User: How can a binder grip a surface where charged side chains lie among nonpolar ones? This site on PAE1111, an uncharacterized protein from Pyrobaculum aerophilum, mixes lysines and carboxylates with tryptophan, leucine and proline. Covering the nonpolar groups risks stripping water from the charges beside them. The binder is a nanobody, and numbering is sequential along each chain.

Target: MEFSVGGVEVVLMRGDITEVEADAIVNAANSYLEHGGGVAGAIVRKGGQVIQEESREWVRKHGPVPVGDVAVTSAGRLKAKYVIHAVGPRCGVEPIEKLAEAVKNALLKAEELGLVSIALPAISTGIFGCPYDAAAEQMATAIREVAPALRSIRRILVVLYGEEAYQKFLEVFKKHLPGGRL

Starting nanobody: QVQLVESGGGMVQPGGSLRLSCAASGFTFSLNPMSWVRRAPGKGPEWVSTIGHSGSSTSYADSVKGRFTISRDNAKNTLYLQMNSLKPEDTALYYCATFTIIDGKLHDHWGQGTQVTVSS

The two are predicted to dock like this:
């Protein structure tokens, strides 16, 4: 499913984000950048231990990544130049609006790096406990608000692993983003 | 080129206060979290505090929690550290810090530091 937001192509797709080719791949990270399971674990297993090593060095030097912020590492063996580690909220603990903040910050970081494409997973939906529809609303809001200001980024891939996540994101994205197409 | 310039250090008695500033240039300050790191005599670097890009999220090392307050002014590209109830153990060279990625490698950026000395 494809959308056009402020001249930026937004593609909603099913797949494994670790197999996607994009200039940046976004990780659904925790503040300590300890990538044990879910998307984060898969990124390190596929991309290599250098991603975890650089993540630990960041936290050792700079402390935990604030909720709503990002850190950047190399992408190891992934088909990308960078991994952007976005720290979304734990639902029930931090405000859900931090999810939109994390996505905006990831998009703006990729823009600052001069990148053309970026791939995003569902943020905060695993053990962080955000429902798929709430996460999709926050991610759609972030894309809608930031995409018109992007000049280098021309393509945003939203990559959902499971069918349930894909259908919930599709429902929400059709509602909140202009001009959905196949 | 990233530049970070710390100021506001000095000598104070225990229980005193200081406010450190860090002027930043050469990168997009408002999109990056910022940190304070300190190095006491004969010791390695110790993380002190981090603030998120918007200023709304902060974290502190246990040793300074409740006494130090990190803040930022994105319009002025300036990071601050308000230090209250200073102890002799806070004596250190204080750096503001950020990092960039160049060719897939992390590069730390630190200023020259500003000296804080707490003694009676």
């Amino acid at each position: 499913m494809e959308f056009s937001v402020g001249g930026v192509e937004v593609v909603l797709m099913r797949g494994d984000i670790t197999e996607v080719e994009a200039d940046a791949i976004v990780n659904a990270a925790n503040s300590y950048l300890e990538h044990g399971g879910g998307v984060a674990g898969a990124i390190v297993r596929k991309g290599g231990q250098v991603i975890q090593e650089e993540s630990r060095e960041w936290v050792r030097k700079h402390g935990p990544v604030p909720v709503g912020d990002v850190a950047v590492t190399s992408a190891g063996r992934l088909k990308a130049k960078y991994v952007i580690h976005a720290v979304g909220p734990r639902c029930g603990v931090e405000p859900i609006e931090k999810l939109a903040e994390a996505v905006k910050n990831a998009l703006l970081k990729a823009e600052e790096l001069g990148l053309v494409s970026i791939a995003l997973p569902a943020i905060s939906t695993g053990i962080f406990g955000c429902p798929y529809d709430a996460a999709a609303e926050q991610m759609a809001t972030a894309i809608r608000e930031v995409a018109p200001a992007l000049r280098s980024i021309r393509r945003i891939l939203v990559v959902l692993y499971g069918e349930e996540a894909y259908q919930k994101f599709l429902e929400v994205f059709k509602k909140h983003l202009p001009g959905g197409r196949l | 080129q990233v530049q970070l310039v710390e100021s506001g250090g000095g000598m104070v008695q225990p229980g005193g206060s200081l406010r450190l500033s860090c002027a930043a240039s050469g990168f997009t300050f408002s999109l990056n979290p910022m940190s304070w790191v300190r190095r006491a005599p004969g010791k390695g670097p110790e993380w002190v505090s981090t603030i998120g890009h918007s200023g709304s999220s902060t974290s502190y090392a246990d040793s300074v929690k409740g006494r130090f307050t990190i803040s930022r002014d994105n319009a002025k590209n300036t990071l601050y550290l308000q230090m209250n109830s200073l102890k002799p153990e806070d004596t250190a060279l204080y750096y503001c810090a950020t990092f960039t990625i160049i060719d897939g490698k992390l590069h730390d950026h630190w200023g020259q530091g500003t000296q804080v000395t707490v003694s009676s």

Advisor: In general, a binder must shield nonpolar surface while leaving polar groups either a partner or access to water. Every structure and outcome here is computed rather than measured, with effects drawn from comparing predicted interfaces. Each mutant is compared with the parent, meaning the best design so far.

User: Binder Ile101, in CDR3, rests against target Val72 and Tyr82. Is complex formation favoured or disfavoured by Ile101Phe?

Advisor: Neither; predicted formation is essentially unaffected, so Ile101 stays. The ring keeps both partners and reaches target Thr73 and Ser74, while binder Ser35 loses a hydrogen bond to the target His62 backbone. There appears to be room for bulk here, but little reward.

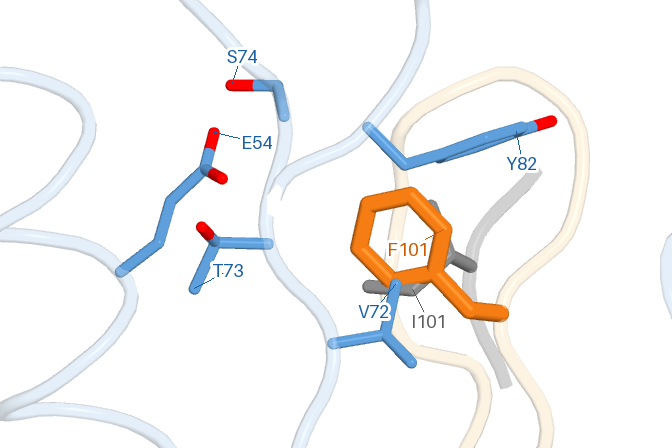
Ile101Phe, with the old side chain gray, the new one orange, and target residues including Val72, Thr73, Ser74 and Tyr82 blue. The close-ups each come from a single predicted structure, whose polar contacts are dashed; only those that persist from model to model count as bonds in the text.

User: Binder His53, in CDR2, hydrogen-bonds to target Asp69 and Asn105 and touches Glu101. Is binding gained or reduced with His53Arg?

Advisor: Reduced, and greatly, in the prediction. No reliable pose emerges, and the parent stands. A positive charge looks attractive beside acidic residues, but arginine may be too long for the space.

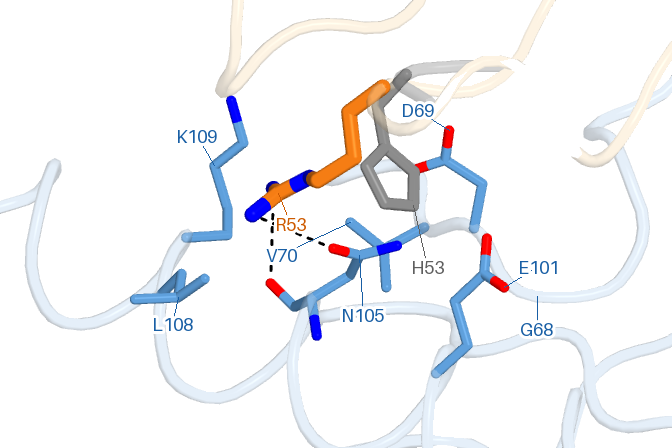
His53Arg with target Asp69, Glu101 and Asn105.

User: Binder Leu31, in CDR1, lies against Leu108 on a target helix. Characterise the binding outcome of Leu31Trp.

Advisor: Predicted binding is about unchanged, so Leu31 remains. Tryptophan keeps target Leu108 and adds Glu112, but binder His53 and Ser54 lose their contacts with target Glu101. The gains and losses may cancel.

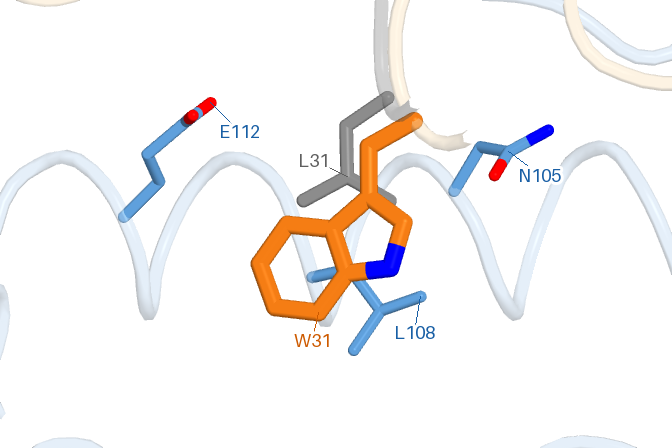
Leu31Trp with target Asn105, Leu108 and Glu112.

User: Binder Thr50, in CDR2, hydrogen-bonds to the target His62 backbone and touches Pro66. Compared with the parent, does Thr50His have improved binding?

Advisor: No, predicted binding declines steeply, and the change is dropped. The complex cannot be placed with confidence. Threonine sits close to the target's main chain, where a ring probably cannot fit.

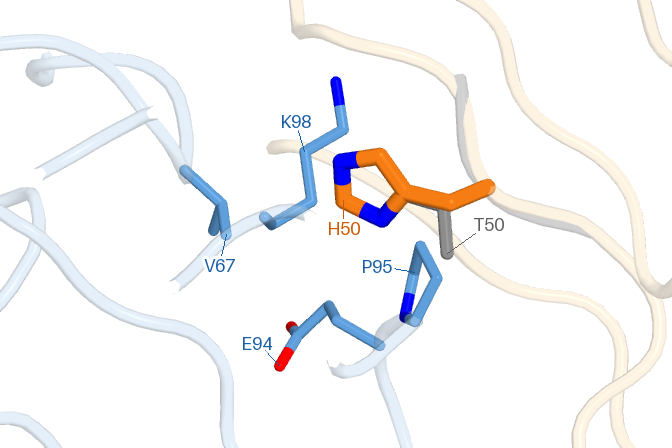
Thr50His, with the old binder laid onto the new pose, and target Val67, Glu94, Pro95 and Lys98.

User: Binder Phe99, in CDR3, sits against target Trp58 and His62. Does Phe99Tyr weaken or strengthen the association?

Advisor: It strengthens the predicted association, and this mutant becomes the parent. Tyrosine keeps Trp58 but loses His62. Elsewhere, binder Pro33 gains contact with target Asp69, and binder Ser54 loses its hydrogen bond to target Glu101. These shifts do not readily explain the gain.

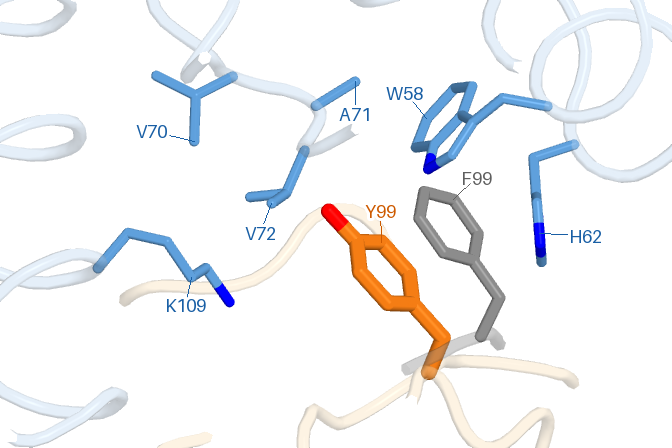
Phe99Tyr with target Trp58, His62 and Val70.

User: Binder Leu31 still touches target Leu108. Categorise Leu31Gln: affinity-enhancing, affinity-reducing or affinity-neutral.

Advisor: It is predicted to be strongly affinity-reducing, with no trustworthy pose, so leucine stays. Glutamine is similar in size, which suggests that the trouble is a polar amide facing the target's nonpolar leucine.

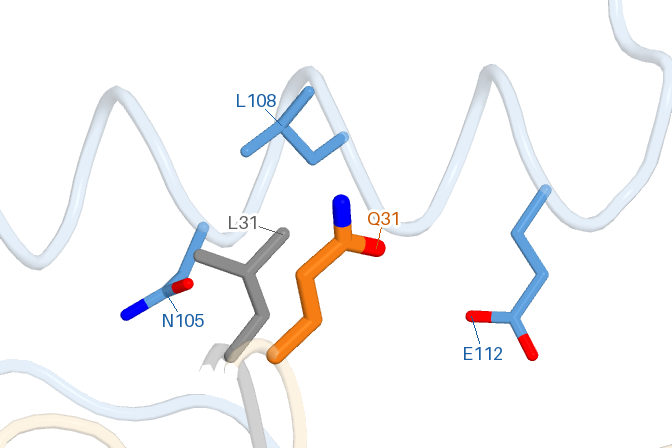
Leu31Gln with target Asn105, Leu108 and Glu112.

User: In the Tyr99 parent, binder His53 retains its hydrogen bonds to target Asp69 and Asn105. Is complex formation favoured or disfavoured by His53Arg here?

Advisor: Heavily disfavoured in the prediction, and the parent is kept. The placement is again uncertain, so binder Tyr99 does not seem to relieve the difficulty with arginine.

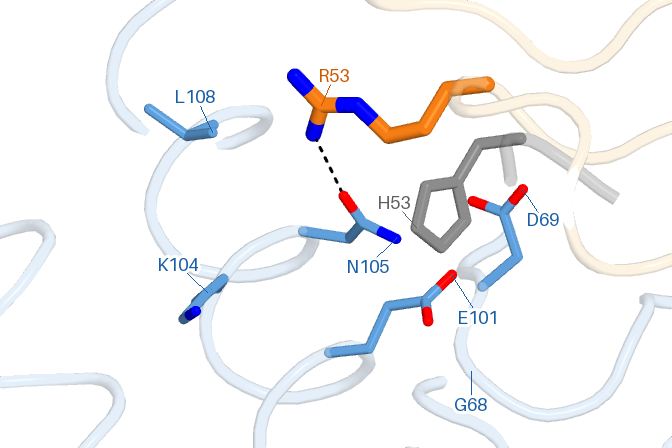
His53Arg with target Asp69, Glu101, Lys104 and Asn105.

User: Besides making those bonds, binder His53 presses against target Asp69 and Glu101. Is binding gained or reduced with His53Ser?

Advisor: Predicted binding is gained, and Ser53 joins Tyr99 in the parent. Serine hydrogen-bonds to target Asp69 through both backbone and side chain, giving up the Asn105 bond and the ring's packing. Binder Ser54 regains its bond to target Glu101. A smaller residue may let the loop settle better, despite touching less itself.

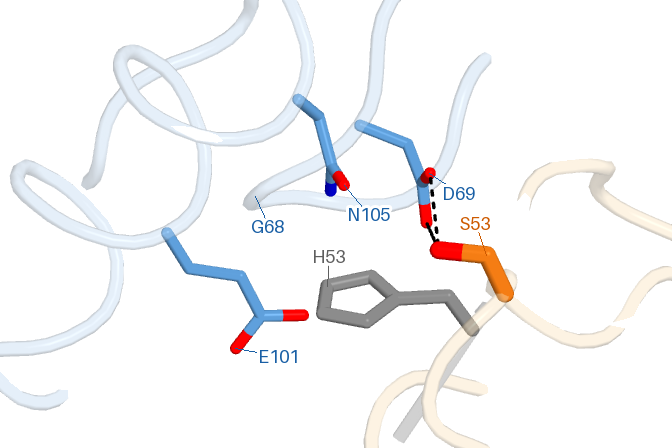
His53Ser with target Gly68, Asp69, Glu101 and Asn105.

User: Next door in CDR2, binder Ser54 now hydrogen-bonds to target Glu101. Characterise the binding outcome of Ser54His.

Advisor: Impaired binding is predicted, so Ser54 stays. Histidine touches Glu101 without bonding to it, and binder Asp108 loses a hydrogen bond to target His62. Covering a carboxylate while removing its partner is a likely cost.

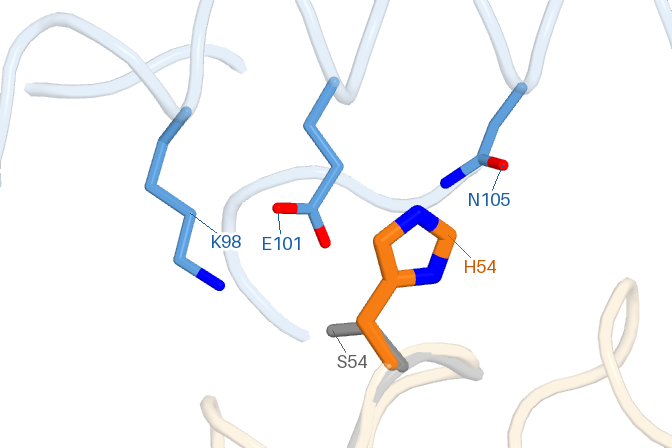
Ser54His with target Lys98, Glu101 and Asn105.

User: Binder Pro33, in CDR1, leans on target Asp69. Does the Pro33Asn version bind better than the parent?

Advisor: No, predicted binding is on a par, and proline is retained. Asparagine hydrogen-bonds to the target Val70 backbone, and binder Tyr99 to that of target Glu57, but binder Gly104 loses its backbone bond to target Tyr82. The new bonds may only repay that loss and the cost of shedding water.

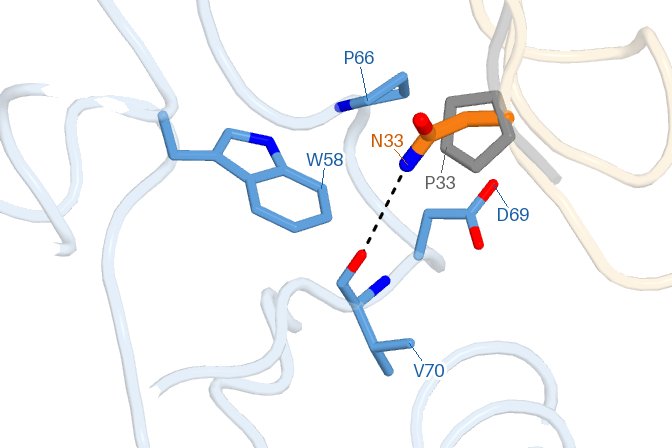
Pro33Asn with target Trp58, Pro66, Asp69 and Val70.

User: Binder Ser57, in CDR2, touches target Pro66 and hydrogen-bonds to Lys98 and the Val67 backbone. Does Ser57Val weaken or strengthen the association?

Advisor: It strengthens the modelled association, so the parent now carries Val57 too. Valine gives up the hydrogen bonds and keeps the Pro66 contact. A nonpolar side chain plausibly suits the proline ring better, and the lost bonds may offer little advantage over bonds to water.

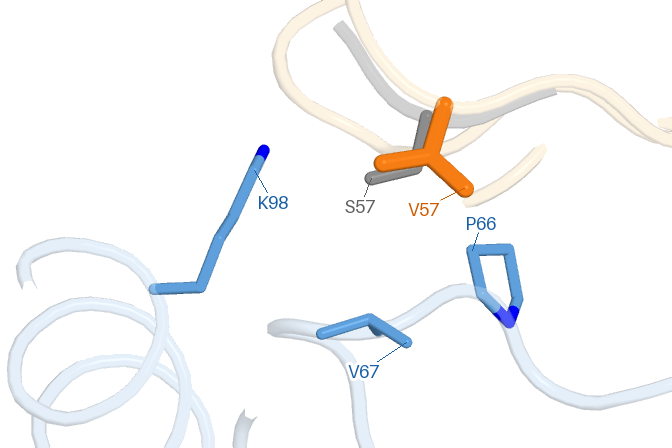
Ser57Val with target Pro66, Val67 and Lys98.

User: Binder Leu31 meets target Leu108 in this parent as well. Is Leu31Met affinity-enhancing, affinity-reducing or affinity-neutral?

Advisor: Slightly affinity-reducing in the prediction, and not carried forward. Methionine still meets Leu108. Elsewhere, some hydrogen bonds appear, and binder Ile101 replaces binder Leu106 against target Val72. The contacts give no clear cause, though methionine's flexibility could carry a small penalty.

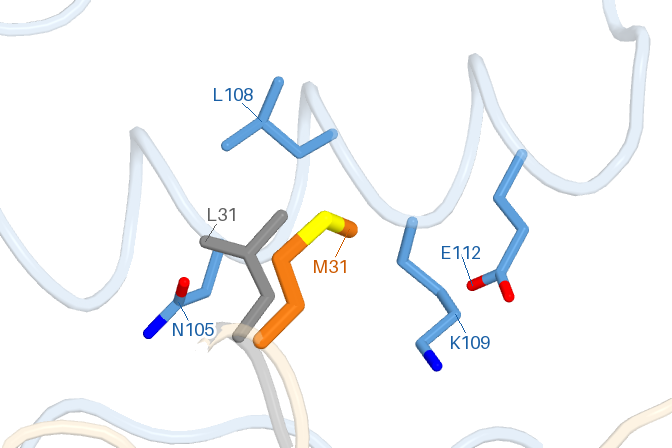
Leu31Met with target Asn105, Leu108, Lys109 and Glu112.

User: Binder Thr50 still bridges the target's His62 backbone and Pro66. Is complex formation favoured or disfavoured by Thr50Tyr?

Advisor: Predicted formation is strongly disfavoured, leaving no dependable pose, so threonine stays. As with histidine, the ring probably overfills the space, and tyrosine's hydroxyl may lie too far out to replace threonine's.

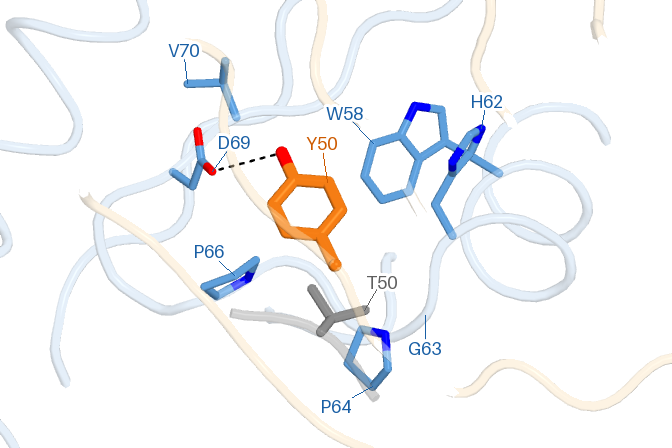
Thr50Tyr with target Trp58, His62, Pro64 and Pro66.

User: Binder Ser53 hydrogen-bonds to target Asp69. Is binding gained or reduced with Ser53Arg?

Advisor: Predicted binding is sharply reduced, and Ser53 is kept. The binding geometry is unresolved. Arginine fares poorly here in three different parents, which points to its own size or charge as the cause.

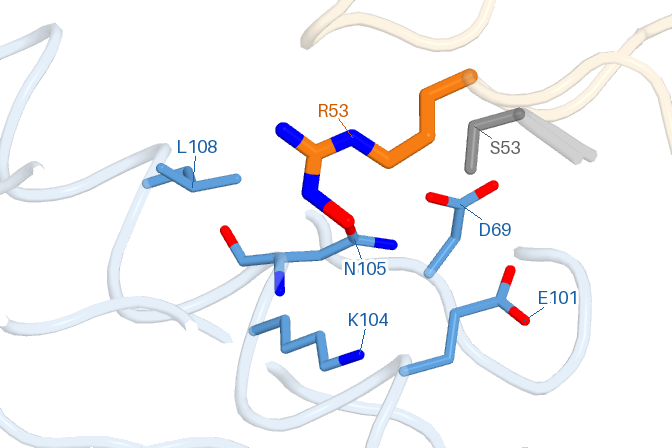
Ser53Arg with target Asp69, Glu101, Lys104 and Asn105.

User: In the current parent, binder Tyr99 contacts target Trp58 and His62. Characterise the binding outcome of Tyr99Thr.

Advisor: Binding is predicted to be roughly unchanged, and tyrosine remains. Threonine trades the ring's packing for a hydrogen bond to target His62, while binder Asp108 loses its own bond to that residue. An aromatic ring is apparently dispensable here.

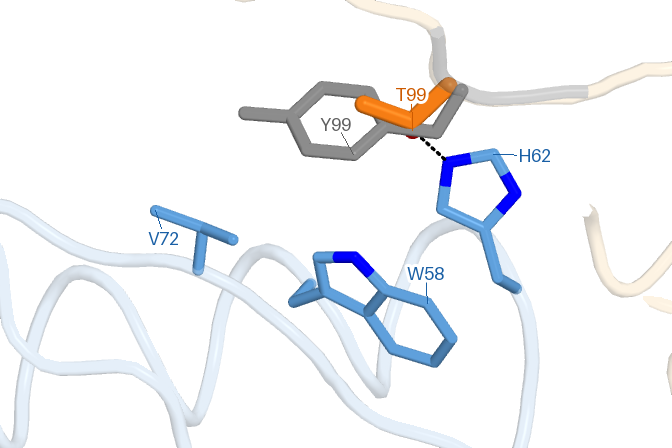
Tyr99Thr with target Trp58, His62 and Val72.

User: Binder Ser54 now hydrogen-bonds to target Lys98 and Glu101. Does Ser54Tyr improve binding over the parent?

Advisor: No, predicted binding declines, so serine stays. Tyrosine lies against Glu101 and makes neither bond, and contacts gained elsewhere do not compensate. Together with the histidine mutant, this suggests that these charges suit a short side chain bearing a hydroxyl.

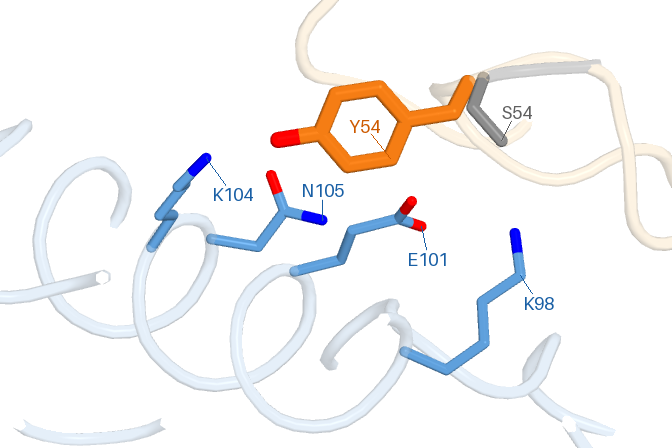
Ser54Tyr with target Lys98, Glu101, Lys104 and Asn105.

User: Which design comes out best overall?

Advisor: His53Ser/Ser57Val/Phe99Tyr, which is predicted to bind far better than the starting nanobody and has a confidently modelled interface.

Its sequence: QVQLVESGGGMVQPGGSLRLSCAASGFTFSLNPMSWVRRAPGKGPEWVSTIGSSGSVTSYADSVKGRFTISRDNAKNTLYLQMNSLKPEDTALYYCATYTIIDGKLHDHWGQGTQVTVSS

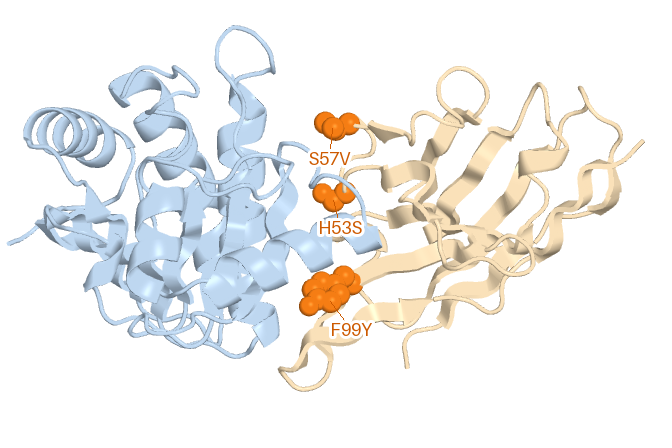
The whole final complex, with the target pale blue, the binder pale orange, and the His53Ser/Ser57Val/Phe99Tyr side chains as orange spheres.

User: What does this target want from a binder?

Advisor: The predictions favour compact side chains in CDR2, each matched to its neighbour. Small hydroxyl residues serve the polar groups: binder Thr50 at the target His62 backbone, Ser53 at target Asp69, and Ser54 at target Lys98 and Glu101. Nonpolar residues cover the nonpolar spots, with binder Val57 on target Pro66 and binder Leu31 on target Leu108.

Beside target Trp58 and His62, binder position 99 does better with tyrosine than phenylalanine, and about as well with threonine as tyrosine. Other modelled contacts remain untested, including framework Trp47 on target His62 through Pro64, binder Asn32 bonded to target Lys109, and the salt bridge from binder Asp108 to target Lys61.

In the binder, the predictions weigh most heavily against rings at 50, arginine at 53 and glutamine at 31, and also against rings at 54. Extra bulk at 31 or 101, or asparagine at 33, is tolerated without benefit. Overall, they favour local fit over added contacts or an opposite charge alone.